Client: The target is an Actinomycetota CPA2-family potassium/proton antiporter regulatory subunit, or one domain of it.

Target sequence: MDIFETPLPGVGVRYEFTAETGDHVGVVVRRDGKRDIALYDRDDPDSCRGTVELSEGDAGKMAELLGGSNIIARLEDLRHTIVGLAIEWVTMPATGGLVGRPLAEGRIRTETSASVVAVIRGDQGIPGIEPSFVFEQGDVVLVMGSDEAVDRAAAILTG

Starting binder: SDDDDDAELENLSDEELVKLYKSYLNEAEEAIEELAEKNISLANVFYGILEYVMEWSPKKSPLTRAKAYKKVLRMVRKAQ

The two are predicted to dock like this:
């Protein structure tokens, strides 16, 4: 997959590639943090079929959805509350929280009553997380507990 | 849809519900083992979920336990 980069002075950088399906995709990463996504016509590469502007926050959500492992994609339909239980997954940030630190340091079960039940690292699902397990940027941490407990646990994990 | 089936559980006795959640648990374990033959990483996530529910559930009513294990079973089957 070749990605072509075109600097746009005063604006940002445009990245372009052709998907395996044949669709031509463009992304402008603006200096203010916004993203413009464009889909081009397969039969006419100078013709744009549609565009969308994403805020920096929207881009973060899109990146999580697009860059998740196959495991995360299959789990999206399974984000259901079991009676009295919330199930959430938390993507570990670049810095802060428990990134680079062991599970035990967060005291998550003691402080919140929620539990870390699995970690997805790349394409690997890791169950039975030991207290010595060290989180890394990009880990997807599956947390279960009450709604409040899961929210508090997510805050500890991400800082 | 499938969540409407939970209403039928509300009409069952506790003894019937105990039989059902034990059956749902056994079926979930079997479904996860089958999933593991094809996708061990996803199966590992479901083992973590099931283990949590097993530790959480003893303090809950037979009805709540039946609903919980039924939901886990459905999640695993849908992932296959």
């Amino acid at each position: 997959m070749d990605i072509f980069e075109t600097p746009l002075p005063g604006v940002g950088v445009r990245y372009e590639f052709t998907a395996e399906t044949g669709d031509h995709v463009g992304v402008v990463v603006r200096r203010d943090g916004k993203r413009d996504i464009a889909l081009y016509d397969r039969d006419d590469p100078d013709s744009c079929r549609g565009t969308v502007e994403l805020s920096e926050g929207d881009a973060g959500k899109m990146a999580e959805l697009l860059g998740g492992s196959n495991i995360i994609a299959r789990l999206e339909d399974l984000r259901h509350t079991i009676v009295g239980l919330a199930i959430e997954w938390v993507t570990m940030p670049a810095t802060g929280g428990l990134v680079g630190r062991p599970l035990a340091e967060g005291r998550i079960r003691t402080e919140t009553s929620a539990s870390v039940v699995a970690v997805i690292r790349g394409d690997q699902g890791i169950p039975g997380i030991e207290p010595s397990f060290v989180f890394e940027q990009g880990d997807v941490v599956l947390v279960m507990g009450s709604d409040e407990a899961v929210d508090r646990a997510a805050a500890i994990l991400t800082g | 849809s499938d969540d409407d089936d939970d209403a039928e559980l509300e009409n069952l006795s506790d003894e019937e519900l105990v039989k059902l959640y034990k059956s749902y648990l056994n079926e979930a374990e079997e479904a996860i083992e089958e999933l593991a033959e094809k996708n061990i990483s996803l199966a590992n996530v479901f083992y973590g979920i099931l283990e949590y529910v097993m530790e959480w559930s003893p303090k809950k009513s037979p009805l709540t336990r039946a609903k919980a294990y039924k939901k886990v079973l459905r999640m695993v089957r849908k992932a296959q």

Consultant: Structures and binding outcomes here are all computed, not measured.

Client: Would the binder hold more firmly with asparagine in place of Val45, threonine in place of Lys67 and arginine in place of Lys71?

Consultant: No, far less firmly, the predictions say, with no reliable pose. Val45, in the binder's third helix, rests against target Leu75, Ala118 and Ile120, a greasy patch that probably suits asparagine poorly. The fourth-helix lysines touch target Val83 and Ile82, so their replacement may also matter.

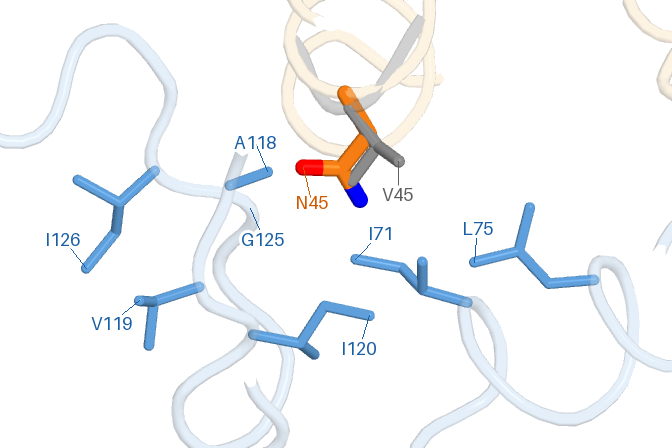
Asparagine in place of Val45, overlaid on the starting pose near target Leu75 and Ile120, with old side chains gray, new ones orange and target residues blue. The close-ups each come from a single predicted structure, whose polar contacts are dashed; a bond that most other predictions lack is treated as absent in the text.

Client: Suppose we introduce alanine in place of Gly48, glutamine in place of Lys60 and glutamate in place of Met75?

Consultant: Predicted binding improves, making this the reference. Third-helix Ala48 settles against target Val117 and Pro127, which glycine only grazes. Fourth-helix Glu75 keeps methionine's contact with target Leu78 but sits near the like-charged Asp77, which now forms a salt bridge with binder Lys78. Loop position 60 stays clear. Alanine's methyl plausibly helps, though nothing isolates it.

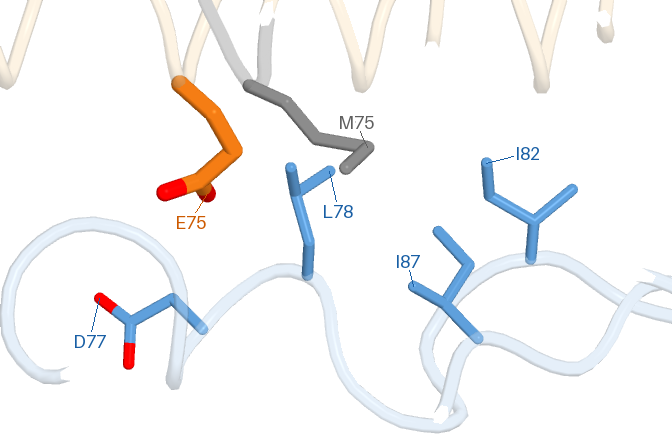
Glutamate in place of Met75, near target Asp77 and Leu78.

Client: Evaluate tyrosine in place of Leu42, aspartate in place of Glu55, valine in place of Ala68 and lysine in place of Glu75.

Consultant: Predicted affinity drops sharply, and the pose shifts. Third-helix Leu42 lies against target Ile71, Arg74 and Leu75; tyrosine, perhaps too bulky, meets Ile120 instead. Lys75 leaves target Asp77 for Trp89 despite the complementary charge. Val68 gains contact with target Ile82 and Leu85, while Asp55 loses a faint touch on Arg109.

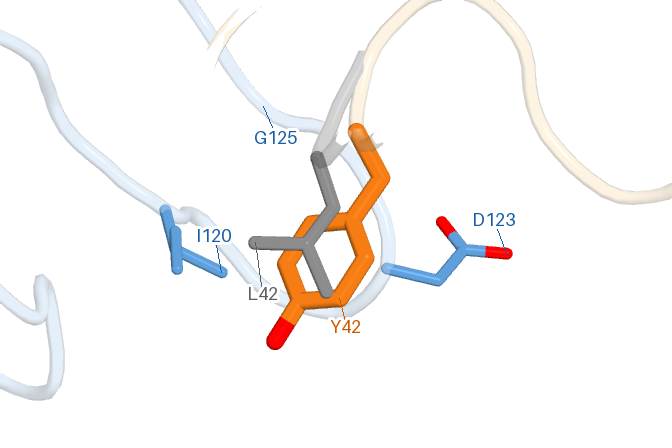
Tyrosine in place of Leu42 near target Ile120, with the old binder overlaid on the new pose.

Client: Is a variant with histidine in place of Ser41, valine in place of Asn44, glutamate in place of Ile49 and isoleucine in place of Tyr52 worth pursuing?

Consultant: No, predicted binding is much worse, without a dependable pose. In the reference's third helix, Ser41 hydrogen-bonds to the target backbone, Asn44 touches target Pro127, and Tyr52 covers target Leu85, Ser115, Val117 and Met144. Ile49 meets target Leu142 and Met144, where burying a charge is probably costly.

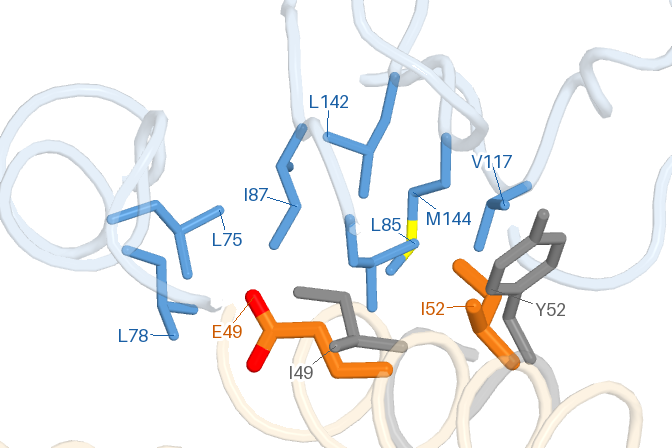
Isoleucine in place of Tyr52 and glutamate in place of Ile49, overlaid on the reference pose near target Leu85 and Met144.

Client: How do phenylalanine in place of Val45, leucine in place of Tyr52 and leucine in place of Thr64 stack up against the reference?

Consultant: Far behind in the predictions, with no convincing placement. Phenylalanine may crowd valine's spot by target Ile71 and Leu75, and leucine lacks tyrosine's broad ring. Binder Thr64 only brushes target Val83.

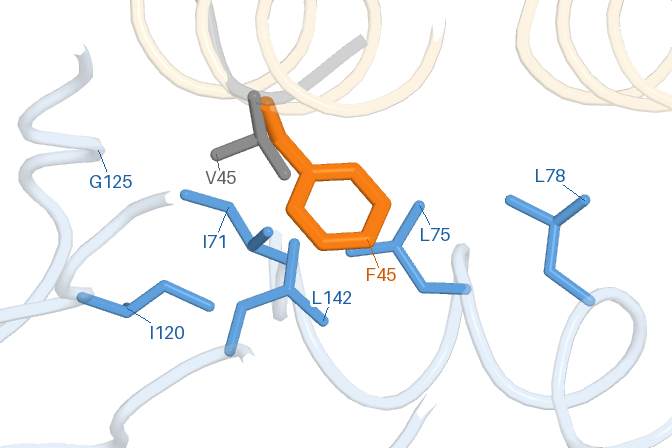
Phenylalanine in place of Val45, overlaid on the reference pose near target Ile71 and Leu75.

Client: Do tyrosine in place of Asn44, tryptophan in place of Phe46, leucine in place of Ile49 and methionine in place of Ala68 reduce binding?

Consultant: Yes, greatly, as modelled, leaving the pose uncertain. Binder Phe46 already lies against target Leu75 and Leu78. Three side chains grow and another changes its branching, so crowding is plausible.

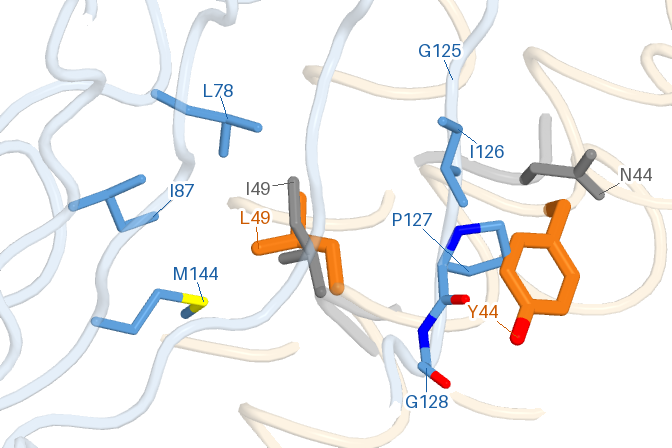
Leucine in place of Ile49 and tyrosine in place of Asn44, overlaid on the reference pose near target Met144 and Pro127.

Client: Would glutamine in place of Ser41, methionine in place of Leu42, leucine in place of Tyr52 and phenylalanine in place of Trp56 tighten the hold?

Consultant: No, the predicted hold is far looser, with no trustworthy pose. Binder Tyr52 and Trp56 both touch target Leu85, and shrinking them may uncover it. Glutamine could also disturb serine's hydrogen bonding.

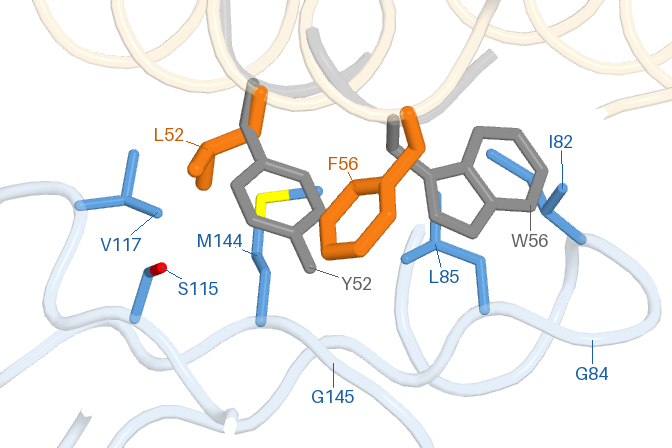
Leucine in place of Tyr52 and phenylalanine in place of Trp56, overlaid on the reference pose near target Leu85.

Client: What happens with leucine in place of Tyr52, alanine in place of Lys71, aspartate in place of Glu75 and methionine in place of Lys78?

Consultant: Predicted binding weakens severely, and no clear pose emerges. Besides losing the ring, the binder gives up the lysines that touch target Thr81 and Ile82 and pair with Asp77. Its Asp75 keeps a negative charge, now presumably less well offset.

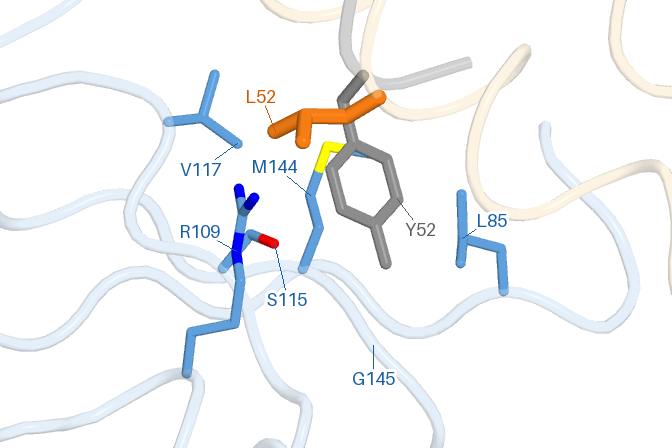
Leucine in place of Tyr52, near target Val117 and Met144.

Client: Assess glutamate in place of Asp4, asparagine in place of Leu17, asparagine in place of Ser41 and glutamine in place of Ala79.

Consultant: Predicted affinity increases, and this becomes the reference. Asn41 keeps serine's hydrogen bonds to the backbone of target Asp123 and Gly125 and adds packing against Asp123 and Gln124. Fourth-helix Gln79 hydrogen-bonds to target Arg74, which alanine scarcely reaches. These longer polar side chains probably explain the gain, since positions 4 and 17 make no lasting contact.

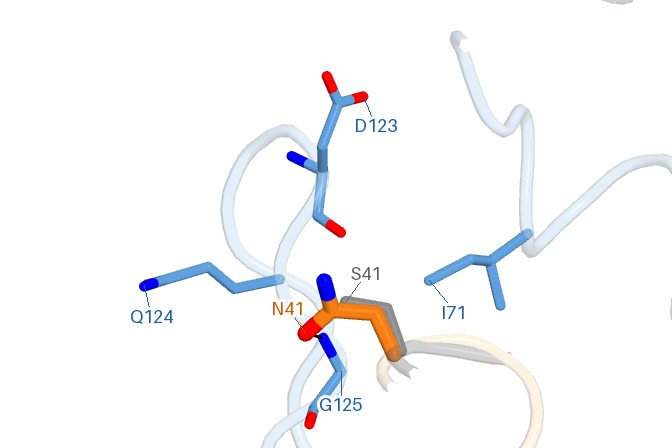
Asparagine in place of Ser41, near target Asp123, Gln124 and Gly125.

Client: Are leucine in place of Asn39, serine in place of Asn41, serine in place of Leu42 and methionine in place of Ala48 worth pursuing?

Consultant: No, modelled binding is far worse, and the placement is unreliable. Ser42 probably cannot cover target Ile71 and Leu75 as leucine does, and Met48 may overfill the space by target Val117. The binder's loop residue Asn39 has no regular partner.

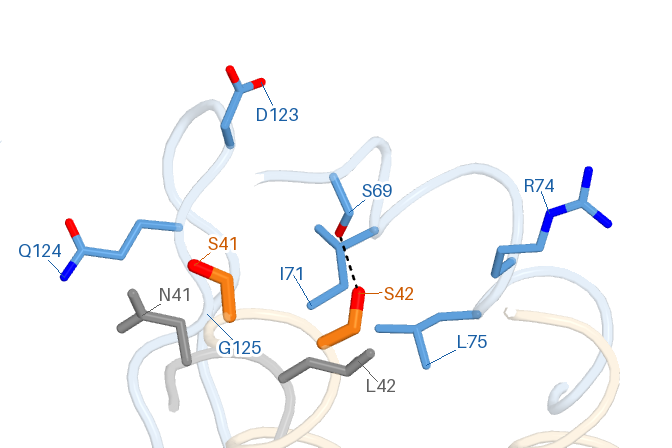
Serine in place of Asn41 and of Leu42, near target Ile71, Leu75 and Asp123.

Client: Where do serine in place of Asn41, glutamine in place of Arg65, methionine in place of Glu75 and leucine in place of Gln79 rank?

Consultant: Behind the reference, by prediction. Ser41 bonds to target Gly125 but no longer Asp123, and Leu79 touches target Arg74 without hydrogen-bonding. Those losses may outweigh removing the like charge, as Met75 settles against target Leu75 and Leu78. Position 65 stays clear.

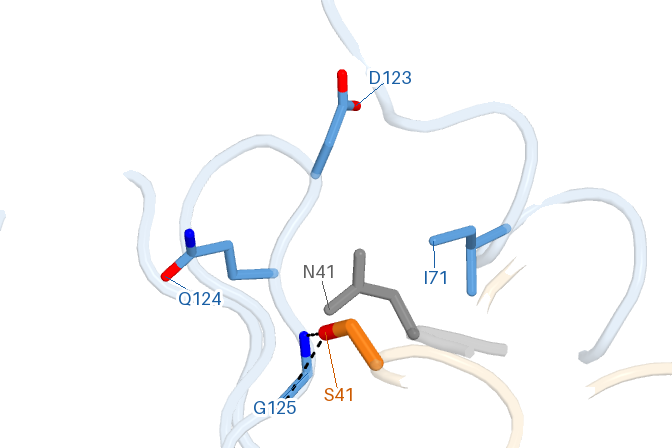
Serine in place of Asn41, near target Asp123 and Gly125.

Client: Do lysine in place of Glu29, alanine in place of Ser57, arginine in place of Lys70 and histidine in place of Glu75 reduce binding?

Consultant: No, predicted binding increases, so this is now the reference. His75 removes the negative charge beside target Asp77, hydrogen-bonds to the backbone of Asp77 and Leu78, and touches Thr81. It is the likeliest contributor, as the other changed positions lack steady contacts. Binder Asn44 also bonds to target Gly125's backbone.

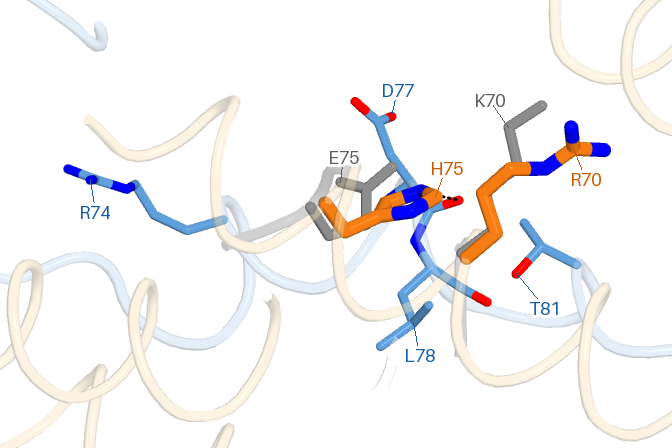
Histidine in place of Glu75 and arginine in place of Lys70, with target Asp77, Leu78 and Thr81.

Client: Would phenylalanine in place of Val45, glutamine in place of Phe46, tyrosine in place of Ile49 and isoleucine in place of Tyr52 give a firmer grip?

Consultant: No, a much weaker one is predicted, with no settled pose. Rings may overfill the spaces by target Ile71 and Leu142, while the aromatics covering target Leu75 and Val117 disappear.

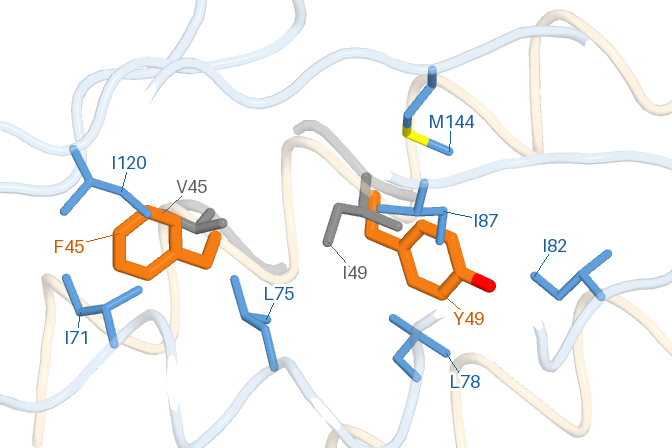
Phenylalanine in place of Val45 and tyrosine in place of Ile49, overlaid on the reference pose near target Ile71 and Met144.

Client: Suppose we try tyrosine in place of Leu42, alanine in place of Val45, glutamate in place of Ile49 and leucine in place of Gln79?

Consultant: Predicted binding falls steeply, without a credible pose. Glutamate would face target Leu75, Leu78, Leu142 and Met144, all hydrophobic. Alanine may leave a gap, tyrosine may crowd, and leucine cannot donate or accept glutamine's hydrogen bond with target Arg74.

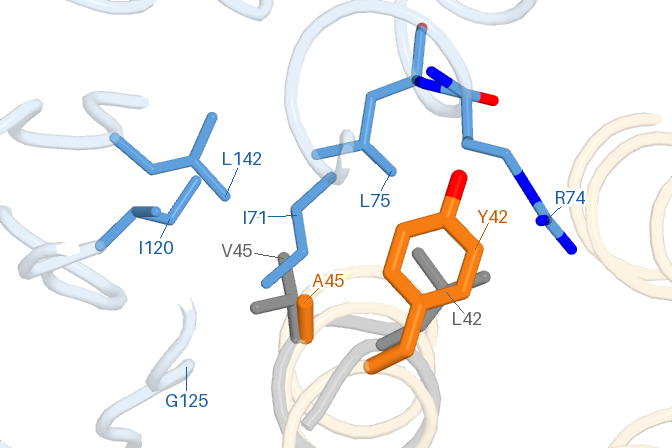
Tyrosine in place of Leu42 and alanine in place of Val45, overlaid on the reference pose near target Ile71 and Arg74.

Client: Evaluate arginine in place of Glu34, serine in place of Asn41 and leucine in place of His75.

Consultant: Predicted affinity decreases. Binder Leu75 still touches target Asp77 and Leu78 but lacks histidine's backbone bonds. Ser41 loses target Asp123, and binder Asn44 its bond to target Gly125. With position 34 out of contact, lost hydrogen bonding is the likely cause.

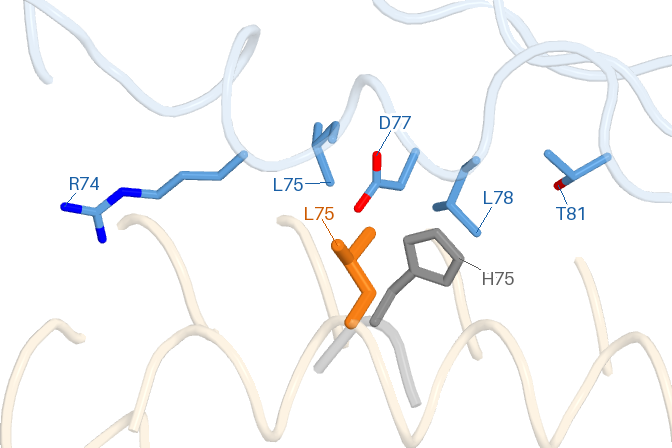
Leucine in place of His75, near target Asp77 and Leu78.

Client: Is phenylalanine in place of Val45, with glycine in place of Ala48, asparagine in place of Lys71 and valine in place of Lys78, worth pursuing?

Consultant: No, predicted binding is much worse, in a different pose. Phe45 reaches target Trp89, Ala118 and Ile120, and Asn71 bonds to target Ile87 and Trp89. But Gly48 leaves target Val117 and Pro127, and Val78 loses the salt bridge. New contacts need not mean a better fit.

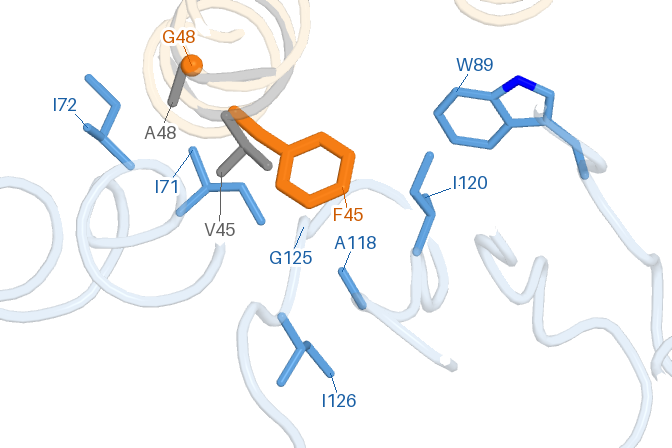
Phenylalanine in place of Val45 and glycine in place of Ala48 near target Ile71 and Trp89, with the old binder overlaid on the new pose.

Client: Which design comes out best?

Consultant: The reference carrying Ala48, Asn41, Gln79 and His75, predicted to bind far better than the start, with a confidently modelled interface.

Final binder: SDDEDDAELENLSDEENVKLYKSYLNEAKEAIEELAEKNINLANVFYAILEYVMEWAPKQSPLTRAKAYRKVLRHVRKQQ

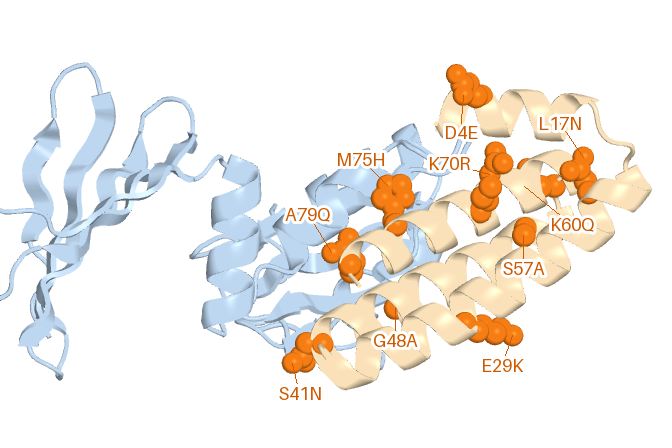
The final complex, with the target pale blue, the binder pale orange and changed side chains as orange spheres.

Client: What does this target want from a binder?

Consultant: The predictions favor a closely fitted hydrophobic third helix: medium aliphatic side chains at 42, 45 and 49, small alanine at 48, and aromatics at 46, 52 and 56. Around it they favor polar partners: Asn41 and Asn44 for the target backbone at Asp123 and Gly125, His75 and Lys78 for target Asp77, Gln79 for target Arg74, and Glu55 for a salt bridge with target Arg109.

They disfavor polar or bulkier replacements in that aliphatic core, losing Tyr52's ring, and trading hydrogen-bonding side chains for greasy ones at 75 and 79. Every variant combines changes, so each preference remains an inference.